Q: What is the target?

A: It is an integrase from Actinomycetes, and the sequence shown may be only one domain of it. Everything reported here, from structures to effects on binding, is computed; nothing has been measured, and whether any of these designs really binds is unknown.

Target sequence: MTNHQPDADPDATIARTAVYEYLTARSEHWRQLAIATHDGDRQAIYHAAENRLTRWREQGTLDSWVANDVLEAAKQNAAREHSEALATPVGSAVSEAAVQRVQAIRRWCRAQGYVLSDDVTEGE

Q: What does the site look like?

A: It is a surface built from helices. Acidic glutamates sit close to basic arginines, with a histidine, small alanines and a few greasy side chains between them.

Q: What is the starting binder?

A: It is an antibody Fv, a heavy chain (H:) paired with a light chain (L:). Each chain is numbered sequentially from its first residue.

Starting binder: VH: EVKLLESGPGLVQPSQTLSLTCTVSGFSLTDYGVSWVRQPPGKGLEWIAAIWYEGIKLYNSALKSRLSINRDTSKSQVFLKMNSLQTEDTAIYFCTRIRSGFPFEYWGPGTMVTVSS VL: DIQMTQSPPSLSASLGDKVTITCQASQDISIYLAWYQQKPGKAPRQLIRYASLLDLGTPSRFSGSGSGRDFSFSISNVASEDIASYYCLQSYILYTFGAGTKLEIK

Folding the sequences together gives this model.
């Protein structure tokens, strides 16, 4: 008898969290920059970022280029966590978890049908 | 290892200008911004100013007329200048790393600034 | 500017209690709220970002919820190491901290 099960779709849980974090951070970034500079072009970029976040929250859909950006951000976060975790006692376990999150996001993106740049450029 | 370290004058007189330096290591100022937060003794936290990794500057609206934030990315240093000091500016001044998604994630130990005649 | 009203200003709890701290924003800030812990004589530490996402190393007995204007932060099973001041931070338009809540253990 199993008293606990993994979440029904653990890759989807990881990926949806990563998508939400990415889109939320991009909206935050451009909103703050638009405010700081009172710049209409940056205001337009902010509104586009906010529209992608709203679409995600309401429809759960992305363009493939956004899915690629989410994956690239996850790779950069994993590299940062690796570099910063090596200065701590728990470093290698944190690094392995970060790599596993990147792989989960990649699998989820493929399952959603997004076209990933990893699938095209790694053969070179 | 990510580190931030504040340095400043300790004691200053009213009407003078405060100059603070935040020296960072373990990351590049071209990848992350730095923010300043102060805390008067026994009181809460107050955000002062930030400079983003693109070099864009943000200021607390109530303090903006007295503030200037700058950086030297090649020296890994961020500078805060505050004019026309008053005794109410007595506080511990912290610098902290900032990036969208992870605001104020790493903090320096803070430096005490006392404004007194 | 956005004002953050944090309540209560102080709390006294017994070990094992659940405590709740609230922040109310003067306008809709979506989910752009973080929670910080500051132990006496130390710099603050981020516990929660985007209202409910625990930072790495934050114990699961900490939680956050809310969106819009009303936000809550809870500690279940309060322990002695939780003696600290707690602050919310809005990051929607510039940055504003709440006034803080001092937690003491009876």
């Amino acid at each position: 008898m199993t008293n606990h099960q993994p979440d029904a779709d653990p890759d989807a849980t990881i990926a949806r969290t990563a998508v939400y974090e990415y889109l939320t951070a991009r909206s935050e970034h451009w909103r703050q920059l638009a405010i700081a500079t009172h710049d209409g072009d940056r205001q337009a970029i902010y509104h586009a970022a906010e529209n992608r976040l709203t679409r995600w929250r309401e429809q759960g859909t992305l363009d493939s280029w956004v899915a690629n950006d989410v994956l690239e951000a996850a790779k950069q976060n994993a590299a940062r966590e690796h570099s910063e975790a090596l200065a701590t006692p728990v470093g290698s376990a944190v690094s392995e978890a970060a790599v596993q999150r990147v792989q989960a996001i990649r699998r989820w993106c493929r399952a959603q049908g997004y076209v990933l740049s990893d699938d095209v450029t790694e053969g070179e | 290892e990510v580190k931030l370290l504040e340095s400043g004058p300790g004691l200053v007189q009213p009407s003078q200008t405060l100059s603070l330096t935040c020296t960072v290591s373990g990351f590049s100022l071209t990848d992350y911004g730095v923010s300043w937060v102060r805390q008067p003794p026994g009181k809460g936290l107050e955000w002062i100013a930030a400079i983003w990794y693109e070099g864009i500057k943000l200021y607390n609206s109530a303090l903006k007329s007295r503030l200037s934030i700058n950086r030297d990315t090649s020296k890994s240093q961020v500078f805060l200048k505050m004019n026309s000091l008053q005794t109410e500016d007595t506080a511990i001044y912290f610098c902290t790393r900032i990036r969208s998604g992870f605001p104020f994630e790493y903090w320096g130990p803070g430096t005490m600034v006392t404004v007194s005649s | 500017d956005i004002q953050m009203t944090q309540s209560p200003p102080s709390l006294s709890a017994s070990l094992g209690d659940k405590v709740t701290i609230t922040c109310q924003a003067s306008q809709d800030i979506s989910i752009y709220l973080a929670w910080y812990q500051q132990k006496p004589g130390k710099a603050p530490r981020q516990l929660i970002r985007y209202a409910s996402l625990l930072d790495l190393g934050t114990p699961s007995r900490f939680s956050g919820s809310g969106s819009g204007r009303d936000f809550s932060f809870s500690i279940s099973n309060v322990a002695s190491e939780d003696i600290a001041s707690y602050y919310c931070l809005q990051s929607y338009i510039l940055y504003t901290f709440g006034a803080g809540t001092k937690l003491e253990i009876k």

Q: How is the starting binder modelled to hold the target?

A: On the heavy chain, H:W52 packs on the target's H29, Q32 and L33, while H:R97 and H:E105 form salt bridges with the target's E84 and R80. On the light chain, L:Y50 and L:S91 hydrogen-bond to E28, L:R49 pairs with E21, and L:Y92 packs on R31. This is the first working design.

### Variant 1: H:P103Y

Q: Would it be possible to tell me how binding shifts, if at all, with the H:P103Y variant?

A: It is predicted to shift sharply downward, so the working design stays. H:P103 sits in CDR-H3 and has no steady contact with the target. With tyrosine there, the model finds no pose it can trust. Perhaps the larger side chain is hard to fit into this loop.

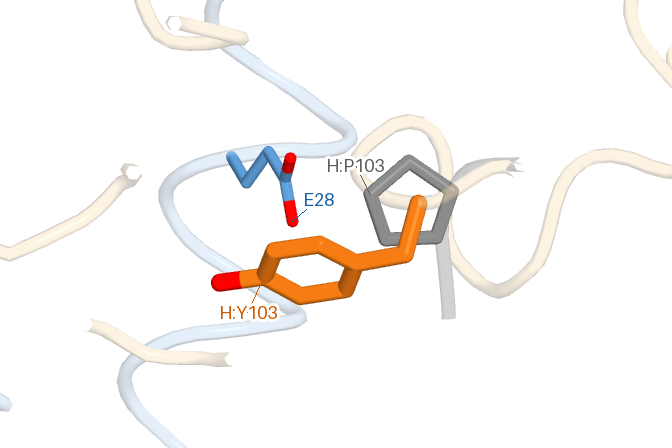
Close-up of H:P103Y laid onto the earlier design's pose, with the old side chain gray, the new one orange and the target's E28 blue. Only one of the repeated predictions is pictured each time, with dashes for its possible hydrogen bonds; the text counts only contacts that most of the models share.

### Variant 2: L:Y92L

Q: Would you kindly let me know whether the L:Y92L variant is predicted to improve on the working design?

A: No, it is predicted to be a large step backward, and it is not kept. L:Y92, in CDR-L3, packs on the target's R31 and also bonds to it through its backbone. The leucine variant has no reliable pose. A likely reason is the lost aromatic ring, which suits a positively charged arginine better than leucine does.

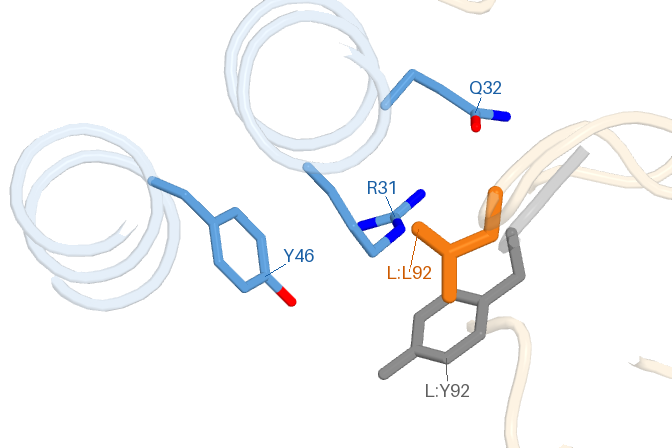
Close-up of L:Y92L laid onto the earlier design's pose, with the target's R31, Q32 and Y46.

### Variant 3: L:I31V

Q: May I ask whether L:I31V is bad news for binding?

A: No, it is good news: binding is predicted to improve, and this variant becomes the working design. In CDR-L1, L:I31 packs on the target's T24, whereas the smaller valine only grazes Y20 and T24. Elsewhere, H:S100 stops packing on A25 and E28. These contacts thin out rather than grow, so they don't explain the gain.

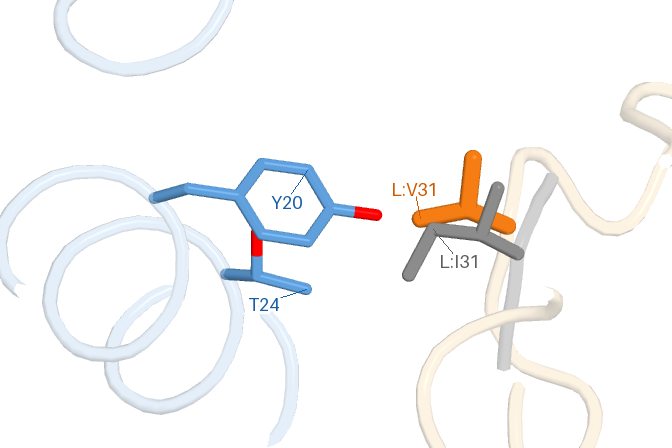
Close-up of L:I31V with the target's Y20 and T24.

### Variant 4: L:S91H and L:Y92D

Q: How does binding shift, if at all, when L:S91H and L:Y92D are made together?

A: It is predicted to shift downward, and the working design stays. The binder also settles in a different pose. L:S91 gives up its bonds to the target's E28 and Q32, and L:Y92 leaves R31. In the new pose, L:D92 forms a salt bridge with R52 and backbone bonds to H47 and N51, while L:H91 makes a backbone bond to N51. An acid can pair with an arginine, but here that doesn't appear to repay what is lost. The two mutations can't be judged separately.

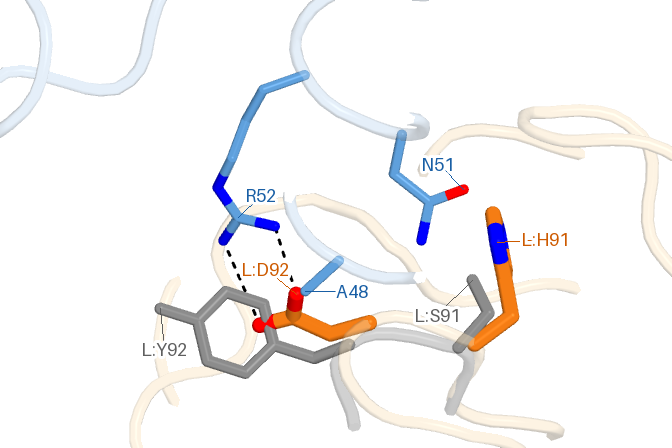
Close-up of L:S91H and L:Y92D, with the old binder laid onto the new pose and the target's A48, N51 and R52.

### Variant 5: L:Y50D and L:L53F

Q: Is the variant with L:Y50D and L:L53F predicted to be an improvement on the working design?

A: No, it is predicted to be far worse, and it is dropped. Both residues are in CDR-L2. L:Y50 packs on the target's Y20, T24 and A25 and hydrogen-bonds to E28; L:L53 packs on E21. The variant has no dependable pose. One plausible cause is the new aspartate, whose negative charge would sit near the negative E28, though L:L53F may share the blame.

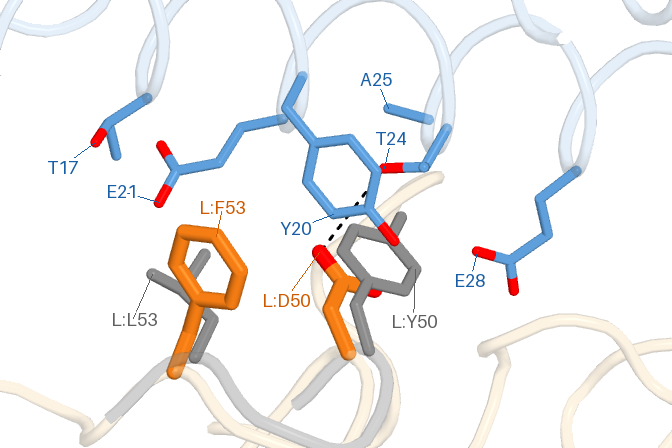
Close-up of L:Y50D and L:L53F with the target's T17, Y20, E21, T24, A25 and E28.

### Variant 6: H:E54Q and L:V31I

Q: Would the pair H:E54Q and L:V31I be bad news for binding?

A: Yes, very bad news by prediction, and the working design stays. In CDR-H2, H:E54 hydrogen-bonds to the target's H29; glutamine only grazes H29 and L33. L:V31I restores the starting isoleucine, which touches Y20 and T24 as lightly as valine does. H:S100 regains packing on A25, while L:Y50 loses its own. These modest changes don't account for so large a drop.

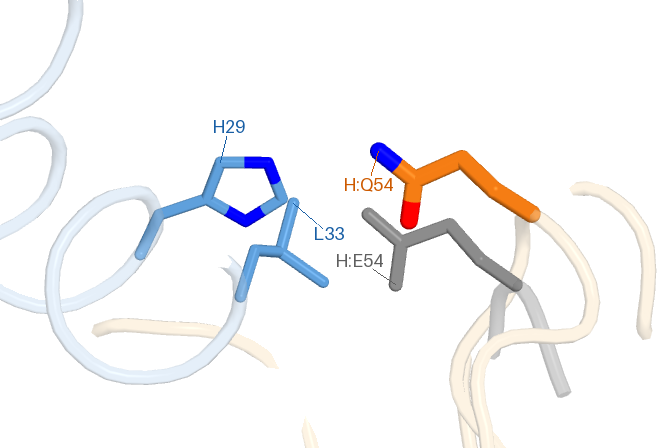
Close-up of H:E54Q with the target's H29 and L33.

### Variant 7: H:E54N and L:S91T

Q: What happens to binding, if anything, with H:E54N and L:S91T?

A: It is predicted to stay about the same, so the working design is kept. H:N54 loses the bond to the target's H29 and merely brushes L33. L:T91 keeps both of serine's bonds, to E28 and Q32, probably because threonine also carries a hydroxyl. Elsewhere, H:S100 gains a bond to H29 and H:Y32 loses one to R80.

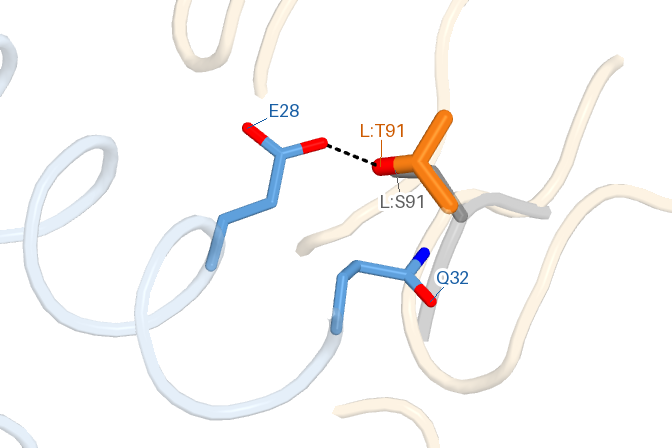
Close-up of L:S91T with the target's E28 and Q32.

### Variant 8: H:P103G

Q: Does the H:P103G variant count as an improvement on the working design?

A: Yes, it is predicted to bind better and becomes the new working design. Neither proline nor glycine touches the target steadily. Around them, L:Y50 gains packing on the target's E28, but H:Y32 loses its bond to and packing on R80, and H:G101 loses its backbone bond to E28. The contacts don't explain the gain; glycine's small size and flexibility may let the loop settle more easily.

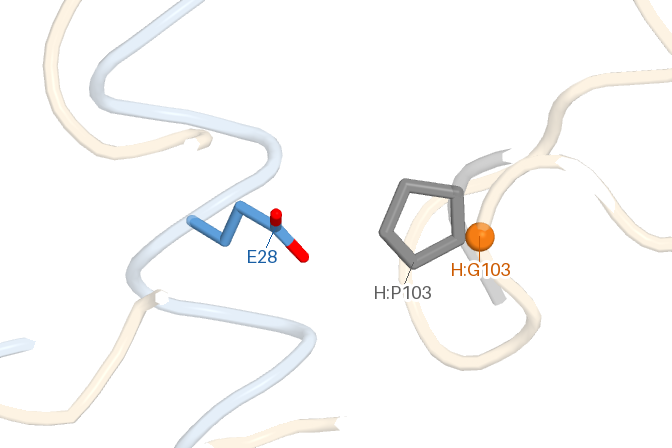
Close-up of H:P103G with the target's E28.

### Variant 9: H:F104K and L:L94G

Q: If you don't mind my asking, are H:F104K and L:L94G together bad news for binding?

A: No, good news: the pair is predicted to bind better and is carried forward. H:F104, in CDR-H3, has no steady contact, while lysine comes lightly against the target's E81, an acid that suits its positive charge. L:G94 keeps the backbone bond to Q32 that L:L94 made. H:Y32 regains its bond to and packing on R80, and H:E54 now packs on L33. H:S100 loses packing on H29, H:F102 loses packing on R80, and H:R97 no longer crowds the like-charged R80. The gain belongs to the pair, not to either mutation alone.

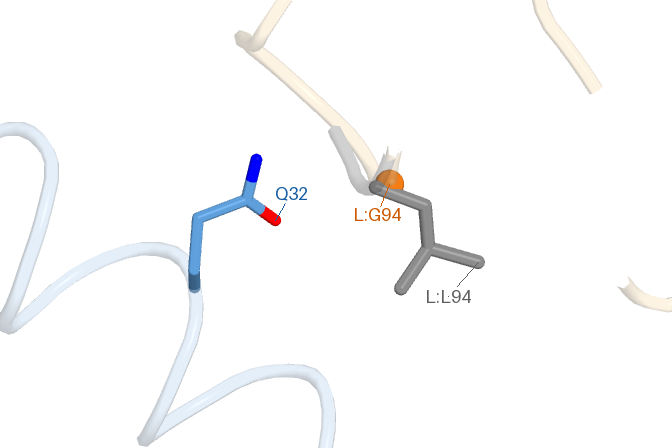
Close-up of L:L94G with the target's Q32.

### Variant 10: H:Y32G and L:Y50D

Q: How does binding shift with the H:Y32G and L:Y50D variant?

A: It is predicted to shift far downward, and the working design stays. H:Y32, in CDR-H1, bonds to and packs on the target's R80. L:Y50 packs on T24, A25 and E28 and hydrogen-bonds to E28. The variant has no trustworthy pose. As before, an aspartate facing E28 would probably meet repulsion, but the loss of H:Y32 could matter too.

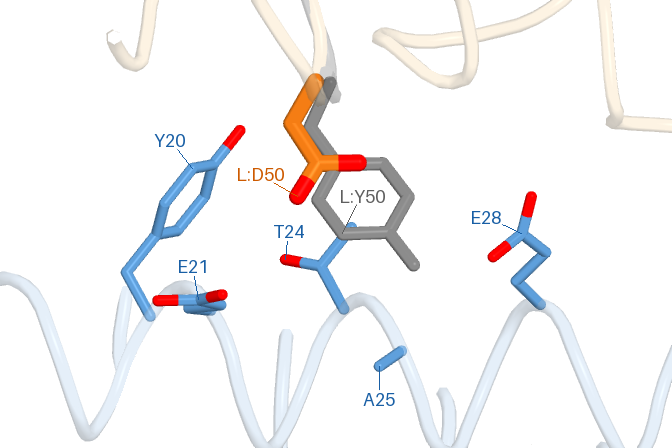
Close-up of L:Y50D laid onto the earlier design's pose, with the target's Y20, E21, T24, A25 and E28.

### Variant 11: H:D31L

Q: Is H:D31L predicted to improve on the working design?

A: No, the two are predicted to be roughly equal, and the mutation is not adopted. H:D31, in CDR-H1, only skims the target's R80, and leucine has no steady contact at all. With so little contact to begin with, there is probably little to lose.

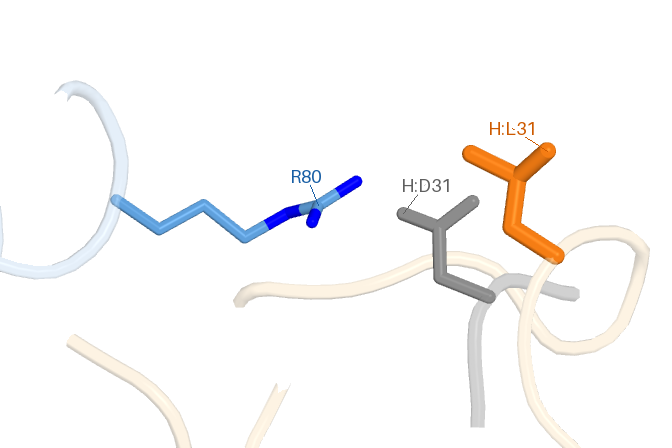
Close-up of H:D31L with the target's R80.

### Variant 12: H:W52F

Q: Is H:W52F bad news for the binder?

A: Neither good nor bad: predicted binding is about the same, and the working design keeps its tryptophan. H:W52, in CDR-H2, packs on the target's H29, Q32 and L33. Phenylalanine still packs on H29 and L33 but gives up Q32. A smaller aromatic ring seems to be enough here.

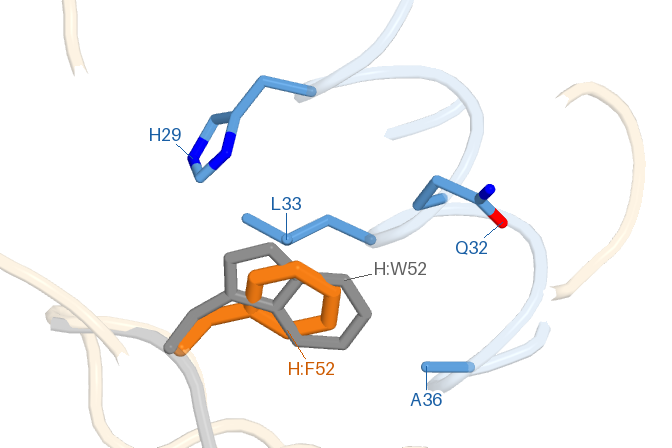
Close-up of H:W52F with the target's H29, Q32, L33 and A36.

### Variant 13: L:S91L and L:Y92F

Q: Does binding shift at all with L:S91L and L:Y92F?

A: Not noticeably, by prediction, and the working design stays. L:L91 trades serine's side-chain bond to the target's E28 for packing on it, and its backbone bonds to R31 as well as Q32. L:F92 loses the side-chain bond to R31 but keeps the backbone bond and the packing, likely because it retains the aromatic ring. L:Y95 also gains a bond to E28.

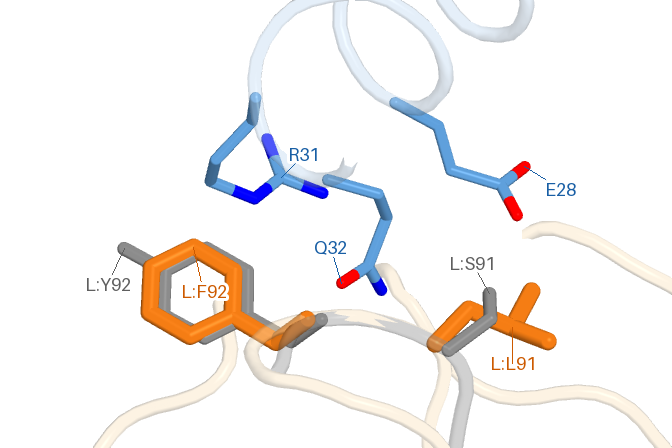
Close-up of L:S91L and L:Y92F with the target's E28, R31 and Q32.

### Variant 14: H:Y106R and L:V31N

Q: Would the variant with H:Y106R and L:V31N be a step up from the working design?

A: No, it is predicted to be about equal, and it is not taken up. In CDR-H3, H:Y106 hydrogen-bonds to the target's E84; arginine, with its opposite charge, forms a salt bridge with E84 and packs on it. L:N31 gains a bond to Y20, where valine made only light contact. These apparent gains bring no predicted benefit, and the contacts don't show why.

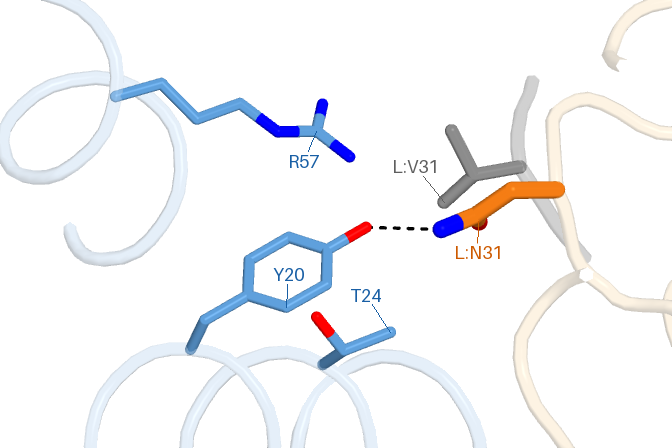
Close-up of L:V31N with the target's Y20, T24 and R57.

### Variant 15: H:E105D and L:Y50F

Q: Are H:E105D and L:Y50F, made together, bad news for binding?

A: No, good news: the pair is predicted to bind better and replaces the working design. Neither acid at H:105 has a steady contact in these models. L:F50 loses the bond to the target's E28 but packs on E21, T24, A25 and E28, perhaps because its ring is well suited to packing. Elsewhere, H:K104 forms a salt bridge with E84, H:Y106 packs on E84, and L:L56 packs on A97, while H:Y32 lets go of R80. The gain can't be assigned to one mutation.

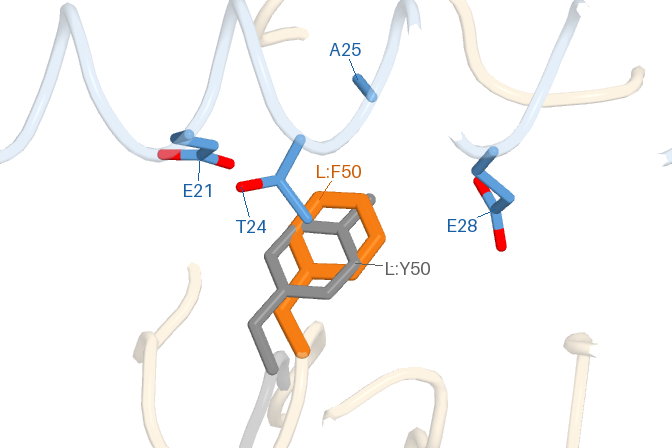
Close-up of L:Y50F with the target's E21, T24, A25 and E28.

### The best design

Q: Which design comes out best overall?

A: The last one, with H:P103G, H:F104K, H:E105D, L:I31V, L:Y50F and L:L94G. It is predicted to bind far better than the starting binder, in a confidently modelled pose.

Final binder: VH: EVKLLESGPGLVQPSQTLSLTCTVSGFSLTDYGVSWVRQPPGKGLEWIAAIWYEGIKLYNSALKSRLSINRDTSKSQVFLKMNSLQTEDTAIYFCTRIRSGFGKDYWGPGTMVTVSS VL: DIQMTQSPPSLSASLGDKVTITCQASQDISVYLAWYQQKPGKAPRQLIRFASLLDLGTPSRFSGSGSGRDFSFSISNVASEDIASYYCLQSYIGYTFGAGTKLEIK

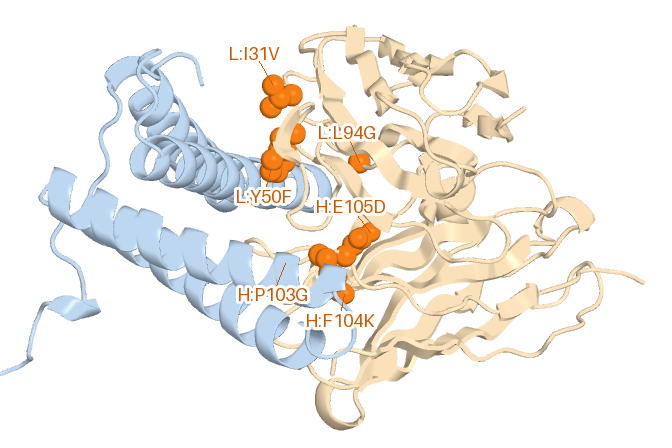
The whole final complex, with the target pale blue, the binder pale orange and the side chains that differ from the start shown as orange spheres.

### What this target wants

Q: Which positions carry the interface, and what does each need?

A: The predictions favor an aromatic side chain at L:50, packed against the target's E21, T24, A25 and E28. They also favor one at L:92, against R31, and one at H:52, against H29 and L33. At H:102, a phenylalanine that was never varied packs in the final model among A18, Y22, A73 and A74. Positive charge suits the acidic E84: H:K104 reaches it in the final design, and an arginine at H:106 held its own in a paired variant. L:91 accepts serine and, in pairs, threonine or leucine. L:94 can be glycine, since its bond to Q32 comes from the backbone.

Q: What is best avoided?

A: The predictions disfavor aspartate at L:50, near E21 and E28; both variants carrying it fell far, though each had a second mutation. They disfavor leucine at L:92, and bulk at H:103, where glycine beat proline and tyrosine failed. At L:31, valine beat isoleucine, though the contacts don't show why. H:54 is less certain: glutamine came with a large loss and asparagine with none, each in a pair, so keeping the glutamate is the cautious choice.